Mutating a minibinder against the regulatory protein RecX

A tryptophan is the most distinctive residue of this site on the regulatory protein RecX. It sits in a loop of the target, among helices carrying many lysines and arginines along with some glutamates and tyrosines. The binder facing it was a 78-residue minibinder. All structures and binding outcomes described here were computed, and none was checked by experiment.

The target sequence was: MPPLYTLKEAQHKIEQYCAYQERCHEEVVTKLRGMHLESQEIDQLIVHLIEQNFLNEARFACSFARGKHRIKHWGKIRITNELKMRNINNTLIALALKEISAEEYSETFNALAERNWQSITEKNALKKRKKFCDYMLRRGFESNLIYDKVKELEYGNADEAVFL

The starting binder sequence was: MSKYEVDFDKFDIIKFKELQRDLAEAVENGEDTAEEVKESINFLKFVLPDGDDKYDNIDEKGILEIFEEIYGKYLKKQ

Computed backbone of the complex, before any changes:
């Protein structure tokens, strides 16, 4: 397919694309290929973006981890897997996960878990446990945290009944 | 005749597929969809120039149908 834009036009558009939001290498390459640029032109623009600090994979990974945890309440397993799908290396993933303090992670986990547990209308205890665990696993939280939380939530129900 | 005039300069395929997957997953599993719906509507308003009030009453199924139509147009443009 013929290119949609001159190289200068494509440079301007890709700069705006990066300025709008933090981008990873994969996102930029995908966008440039959608402009029907050849590989050498893409490589040239990638170098330009890196040199001008429009494109920074560490900055992207850190922003991604912060945003997904604070807004979407994703656990670290899901954040890690999503960054891997974007070809972010393990060193940068480890750095990005440090954006989420242990205190912040615990607070988000507990609030989400308690809200989800209380929203489940299932009366069968085993089915309720399964719905909760499946939900928290899909959110990307660690299975050991989830299982320990189930024990706490089920014990709290027993304590509540004793008080009443 | 297409109902949706997509601004493909604003269209981010990676963000689109993330939204489509997240909303479809929440619907399939019977989970709360409020945040996914909100994000999806914001995306549609961003890429569809005249999308203001069209989305006031749209549900999850309607959003997913629009997403399928938009994706078809994206693929045709490739």
């Amino acid at each position: 397919m013929p290119p949609l834009y001159t190289l200068k036009e494509a440079q301007h558009k890709i700069e705006q694309y990066c300025a709008y939001q933090e981008r990873c290498h994969e996102e930029v390459v995908t966008k440039l290929r959608g402009m029907h640029l050849e590989s050498q032109e893409i490589d040239q623009l990638i170098v330009h973006l890196i040199e001008q600090n429009f494109l920074n994979e560490a900055r992207f990974a850190c922003s991604f981890a912060r945003g997904k945890h604070r807004i979407k309440h994703w656990g670290k397993i899901r954040i890690t897997n999503e960054l891997k799908m974007r070809n972010i290396n393990n060193t940068l993933i480890a750095l990005a996960l440090k954006e989420i303090s242990a205190e912040e992670y615990s607070e988000t986990f507990n609030a989400l878990a308690e809200r989800n547990w209380q929203s489940i209308t299932e009366k069968n205890a085993l089915k309720k446990r399964k719905k909760f665990c499946d939900y928290m696993l899909r959110r990307g939280f660690e299975s050991n945290l989830i299982y320990d939380k189930v024990k706490e939530l089920e014990y709290g129900n027993a304590d509540e009944a004793v008080f009443l | 005749m297409s109902k949706y005039e997509v601004d493909f300069d604003k269209f981010d395929i990676i963000k689109f597929k993330e939204l489509q997957r997240d909303l479809a997953e929440a619907v399939e599993n019977g989970e709360d969809t409020a945040e996914e719906v909100k994000e999806s509507i914001n995306f549609l308003k961003f890429v569809l120039p005249d999308g203001d009030d069209k989305y006031d009453n749209i549900d999850e199924k309607g959003i997913l149908e629009i997403f399928e139509e938009i994706y078809g147009k994206y693929l045709k443009k490739q």

Each mutant was made from the parent, meaning the best design up to that point, and compared with it. All mutations were in the binder.

The first mutant changed Asn29 to Tyr in helix 1, and predicted binding was stronger. The asparagine had rested against the target's Arg138, and the tyrosine did the same. An aromatic ring offers an arginine a broader surface than a small amide does, which may explain the gain, although the residue found no new partner. This mutant became the parent.

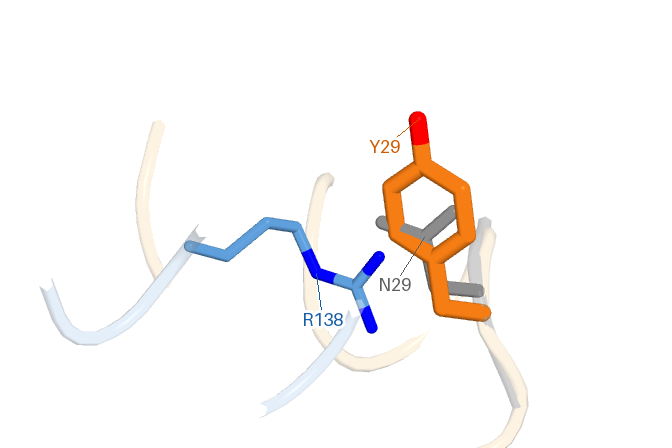
Asn29 to Tyr beside the target's Arg138, with the old side chain in gray, the new one in orange and the target residue in blue. The close-ups each come from a single predicted structure, whose polar contacts are dashed; the text goes by what most predictions agree on, which may be fewer bonds.

Glu39 to Tyr, in helix 2, was predicted to destabilize the complex severely. The glutamate had lain against the target's Lys72 and formed a salt bridge with it. The mutant could not be placed reliably on the target, so the contacts of the tyrosine were unknown. Losing the negative charge, adding a bulky ring, or both could have been responsible. Glu39 was kept.

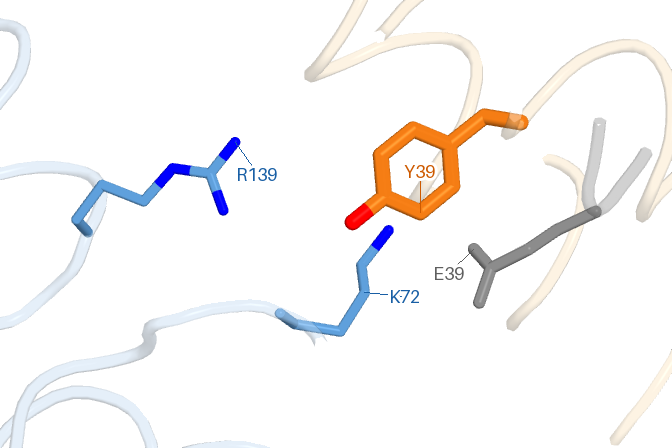
Glu39 to Tyr, laid onto the parent's pose, with the target's Lys72 and Arg139.

Changing Lys77 to Ile in helix 4 left predicted binding about the same. The lysine had only grazed the target's His36, and the isoleucine was no more involved. A position so far to the edge of the interface apparently had little preference between these charged and hydrophobic side chains. The mutation was not carried forward.

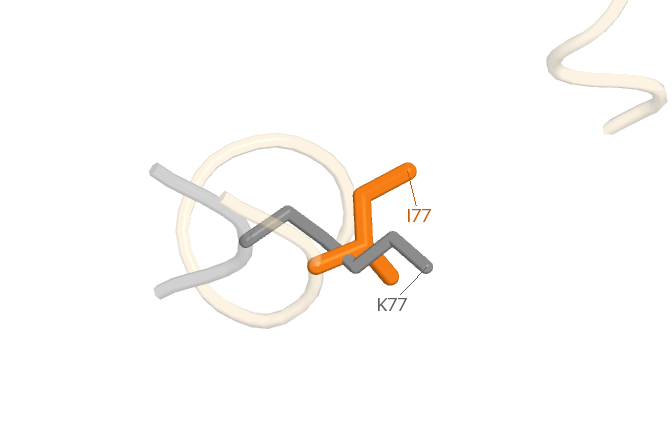
Lys77 to Ile, with no target residue near enough to be drawn.

Phe8 to Leu, in the loop before helix 1, made no appreciable difference to predicted binding. Both side chains had only marginal contact with the target's Lys31. A backbone hydrogen bond between the binder's Phe11 and that lysine disappeared, without an evident cost. The aromatic ring at position 8 seemed dispensable, but leucine offered no advantage, and the parent stayed as it was.

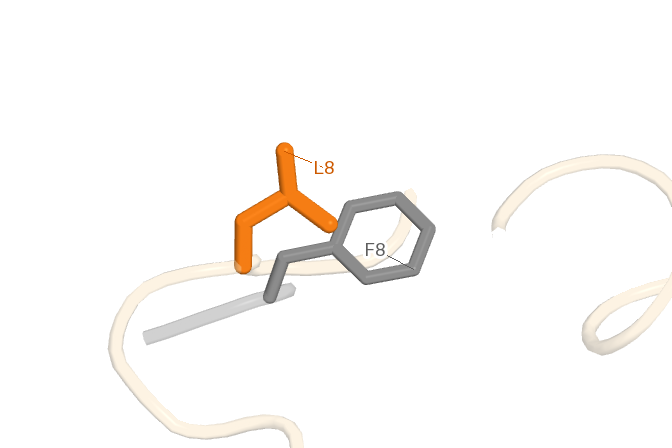
Phe8 to Leu, with no target residue within drawing range.

With Glu25 to Arg in helix 1, predicted binding was far weaker. Glu25 had formed a salt bridge with the target's Arg78, and the mutant had no dependable bound structure. The likely reason was that reversing the charge replaced an attraction with a repulsion between arginines. The mutant was discarded.

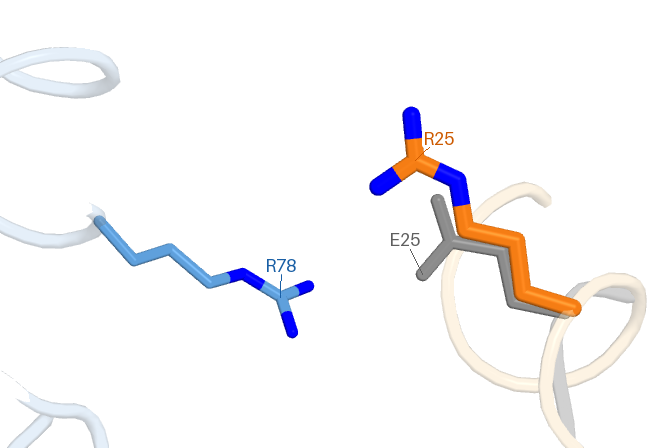
Glu25 to Arg with the target's Arg78.

The next mutant combined Glu18 to Lys with Tyr29 to Phe, both in helix 1, and the pair was predicted to destabilize the complex greatly. In the parent, Glu18 made salt bridges with the target's Lys68 and Arg86, while Tyr29 leaned on the target's Arg138. No trustworthy arrangement emerged for the mutant. Putting a lysine among positive residues looked more disruptive than removing a hydroxyl from a ring, but this mutant alone could not separate the effects. Neither mutation was kept.

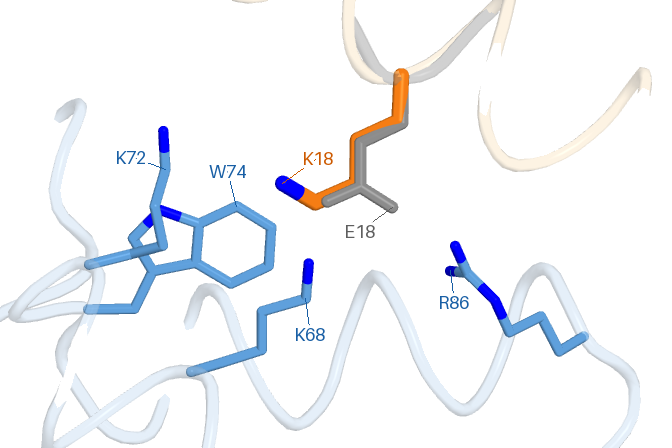
Glu18 to Lys, laid onto the parent's pose, with the target's Lys68, Lys72, Trp74 and Arg86.

Glu35 to Lys in helix 2, together with Lys77 to Arg in helix 4, gave much weaker predicted binding. Glu35 had only brushed the target's Ile71 and Lys72, whereas the new lysine hydrogen-bonded to the backbone of Ile71. Position 77 traded a faint contact with the target's His36 for equally faint ones with its Leu4 and Gly34. Elsewhere, the binder's Ile14 came away from the target's Glu26. These small shifts hardly explained so large a loss. One possibility was that Glu35 helped through longer-range attraction to the basic surface, though its mutation was not tested alone. The parent was retained.

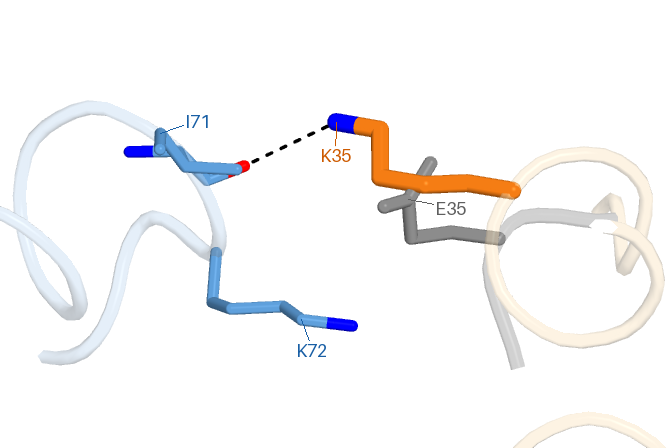
Glu35 to Lys with the target's Ile71 and Lys72.

When Phe11 to Val in the loop before helix 1 was paired with Glu25 to Tyr in that helix, predicted binding was far weaker. The parent had a backbone hydrogen bond from Phe11 to the target's Lys31 and the salt bridge from Glu25 to the target's Arg78. The mutant's placement was too uncertain to read contacts from. Either mutation might have contributed, but both this result and the earlier arginine mutant fitted a need for negative charge at position 25. The pair was dropped.

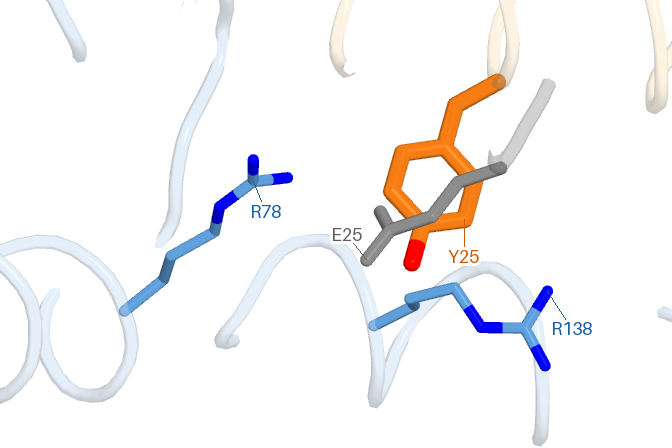
Glu25 to Tyr with the target's Arg78 and Arg138.

Phe8 to Tyr in the same loop, combined with Glu35 to Arg in helix 2, was predicted to destabilize the complex by a wide margin. Position 8 stayed at the fringe of the target's Lys31, while Arg35 settled against the target's Ile71, which the glutamate had only skimmed. Other binder residues changed their contacts too. Glu28 gained a salt bridge with the target's Arg138, and Tyr29 hydrogen-bonded to that arginine and met the target's Tyr135. Lys15 moved away from the like charge of the target's Lys68.

On the other side of the balance, the binder's Asp22 lost its salt bridge with the target's Arg78, and its Ile14 again left the target's Glu26. New contacts were therefore no guarantee of a better prediction. Both mutants with a positive residue at position 35 had fared badly, which suggested a charge effect, although each carried a second mutation. This one was also set aside.

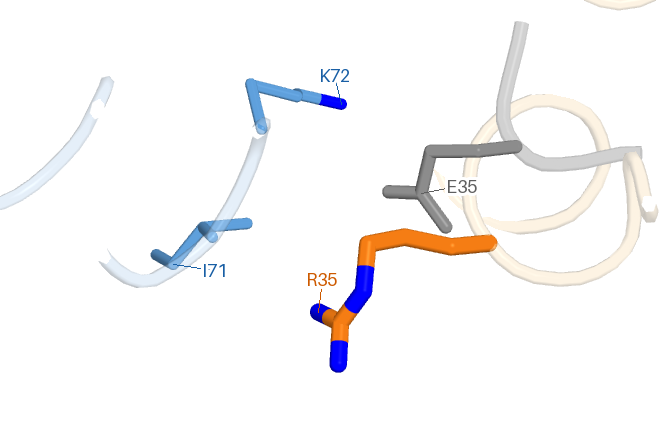
Glu35 to Arg with the target's Ile71 and Lys72.

Glu18 to Ser in helix 1 made predicted binding much weaker. The salt bridges with the target's Lys68 and Arg86 were gone, and the serine scarcely reached the target's Glu82 and Arg86. The binder's Lys15 no longer sat near Lys68, but any relief from that repulsion did not compensate. A short, neutral side chain presumably lacked both the reach and the charge for this spot, and Glu18 stayed.

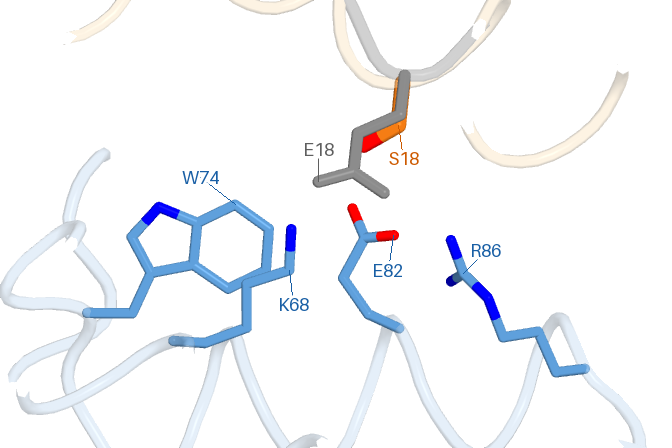
Glu18 to Ser with the target's Lys68, Trp74, Glu82 and Arg86.

Glu18 to Lys, this time on its own, was predicted to destabilize the complex sharply. Where the glutamate had bridged the target's Lys68 and Arg86, the lysine mutant yielded no credible binding mode. This mutation was thus enough to account for the earlier result with Tyr29 to Phe, whose own effect remained unknown. Serine and lysine differ greatly in length, so the missing negative charge was the simplest shared explanation. The parent was unchanged.

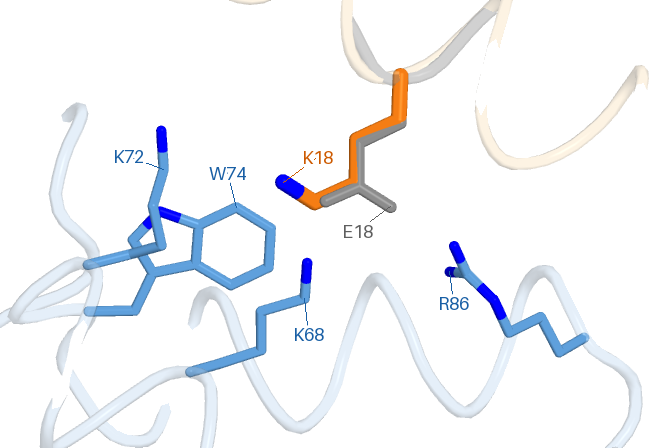
Glu18 to Lys as a single mutation, laid onto the parent's pose, with the target's Lys68, Lys72, Trp74 and Arg86.

For Glu31 to Tyr, in the loop between helices 1 and 2, predicted binding was weaker. The glutamate had sat against the target's Tyr135 and formed a salt bridge with its Arg138. The tyrosine lay against the target's Asp134 and Arg138, with no charge to pair. Salt bridges from the binder's Glu25 to the target's Arg78 and from the binder's Glu36 to the target's Lys72 were lost as well. Tyrosine beside Arg138 had helped at position 29, but there it replaced a neutral residue, while here it displaced an acid, which probably made the difference. It was not adopted.

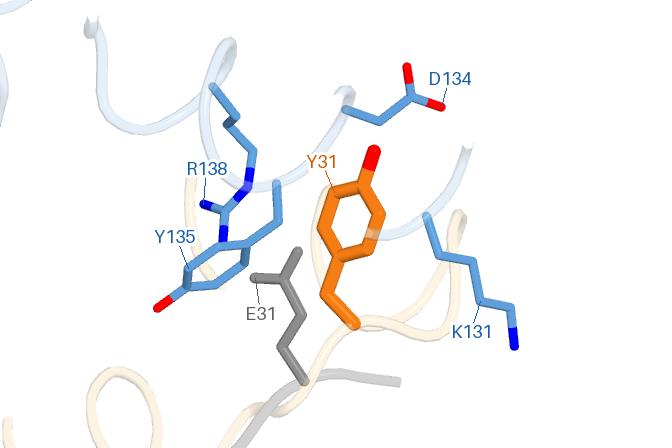
Glu31 to Tyr with the target's Lys131, Asp134, Tyr135 and Arg138.

Changing Glu39 to Thr in helix 2 was predicted to destabilize the complex. Threonine still hydrogen-bonded to the target's Lys72, but the glutamate's packing and salt bridge were lost, as was the salt bridge from the binder's Glu36 to the same lysine. Both replacements at position 39 removed the charge, and both did worse than the parent. The milder penalty with threonine may have reflected its smaller size and the remaining polar contact. Glu39 was again kept.

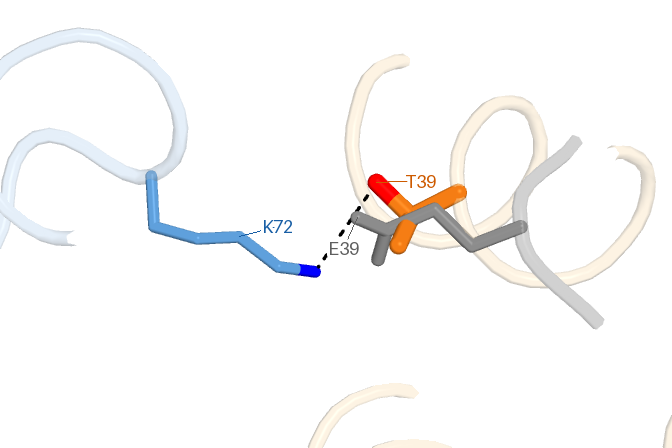
Glu39 to Thr with the target's Lys72.

A mutant carrying Arg21 to Ala in helix 1 and Glu31 to Asp in the following loop had weaker predicted binding. Arg21 had formed a salt bridge with the target's Glu82 while lying near the like charge of its Arg78, and alanine made no lasting contact. Asp31 preserved the packing with the target's Tyr135 and the salt bridge with its Arg138, and the binder's Glu25 gained a salt bridge with that arginine. However, the binder's Phe11, Ile14 and Glu36 lost their respective contacts with the target's Lys31, Glu26 and Lys72. Removing Arg21 seemed the likelier cause, though the mutations were not separated. The mutant was not taken further.

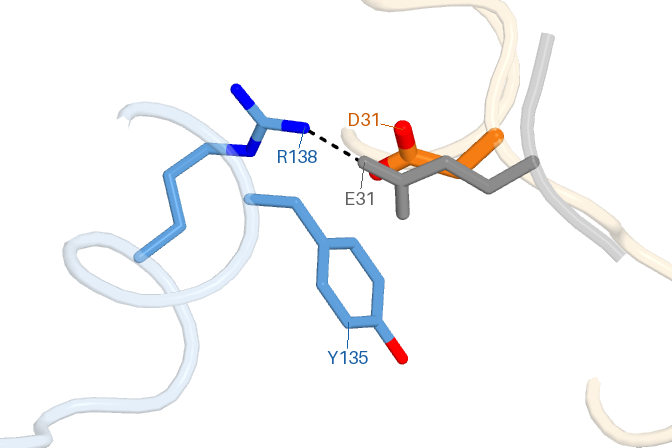
Glu31 to Asp with the target's Tyr135 and Arg138.

Asp12 to Asn in the loop before helix 1, combined with Glu31 to Asp, made predicted binding far stronger. Asp12 had a hydrogen bond with the target's Tyr17 and a salt bridge with its Arg23, but it also lay close to the negative charge of the target's Glu27. Asn12 gave up the salt bridge, kept the bond to Tyr17, and both hydrogen-bonded to Glu27 and nestled against it. Asp31 again maintained the contacts with the target's Tyr135 and Arg138. Elsewhere, the binder's Asp9 gained packing with the target's Lys13, and the binder's Glu18 came near the like charge of the target's Glu82.

Asparagine is nearly the same shape as aspartate, but it is neutral and can donate hydrogen bonds, so it plausibly turned a repulsive neighbor into a partner. Still, neither mutation was tested alone, and the gain belonged to the pair. Both were carried forward.

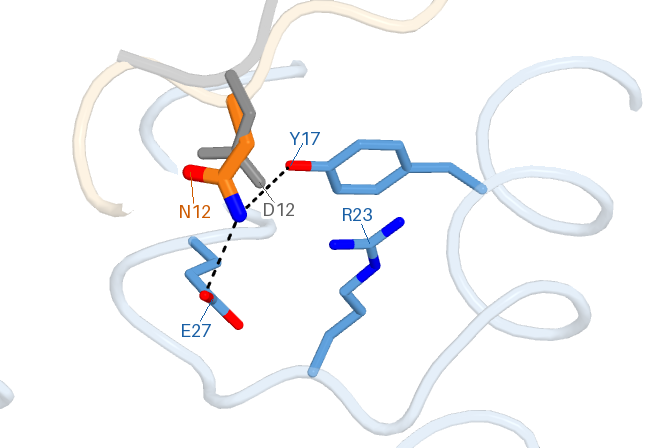
Asp12 to Asn with the target's Tyr17, Arg23 and Glu27.

The mutant combining Asp12 to Asn with Glu31 to Asp was the best design overall. It differed from the start by those two mutations and Asn29 to Tyr, its interface was modelled with confidence, and its predicted binding was far stronger than that of the starting binder.

Its sequence was: MSKYEVDFDKFNIIKFKELQRDLAEAVEYGDDTAEEVKESINFLKFVLPDGDDKYDNIDEKGILEIFEEIYGKYLKKQ

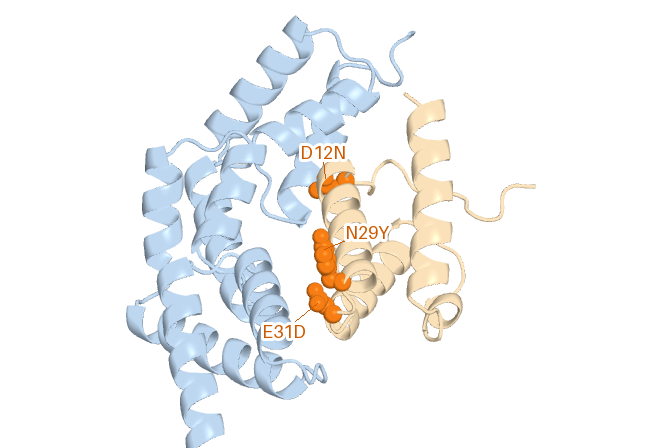
The whole final complex, with the target in pale blue, the binder in pale orange and the side chains that differ from the start as orange spheres.

Taken together, the predictions favored a binder that met RecX's lysines and arginines with acidic side chains. The clearest cases were the binder's Glu18, facing the target's Lys68 and Arg86, and its Glu39, facing the target's Lys72. Position 31 did better with glutamate than with tyrosine, and aspartate held the same contacts with the target's Tyr135 and Arg138. Glu25 also appeared worth keeping, although its salt bridge was not among the final contacts. The binder's Asp9, Asp22 and Glu36 formed further salt bridges, and its Ile14 and Phe46 supplied packing, but none of these was mutated.

Where the target presented an acid, the preference seemed to shift. The best design had a neutral amide at position 12 beside the target's Glu27 and kept Arg21 opposite the target's Glu82. At position 29, tyrosine was favored over asparagine against the target's Arg138, while the peripheral positions 8 and 77 tolerated leucine and isoleucine, respectively. The predictions argued against positive charge at binder positions 18 and 25, and probably 35, and against replacing the acids at 18, 31 or 39 with neutral residues, even ones that still touched the target.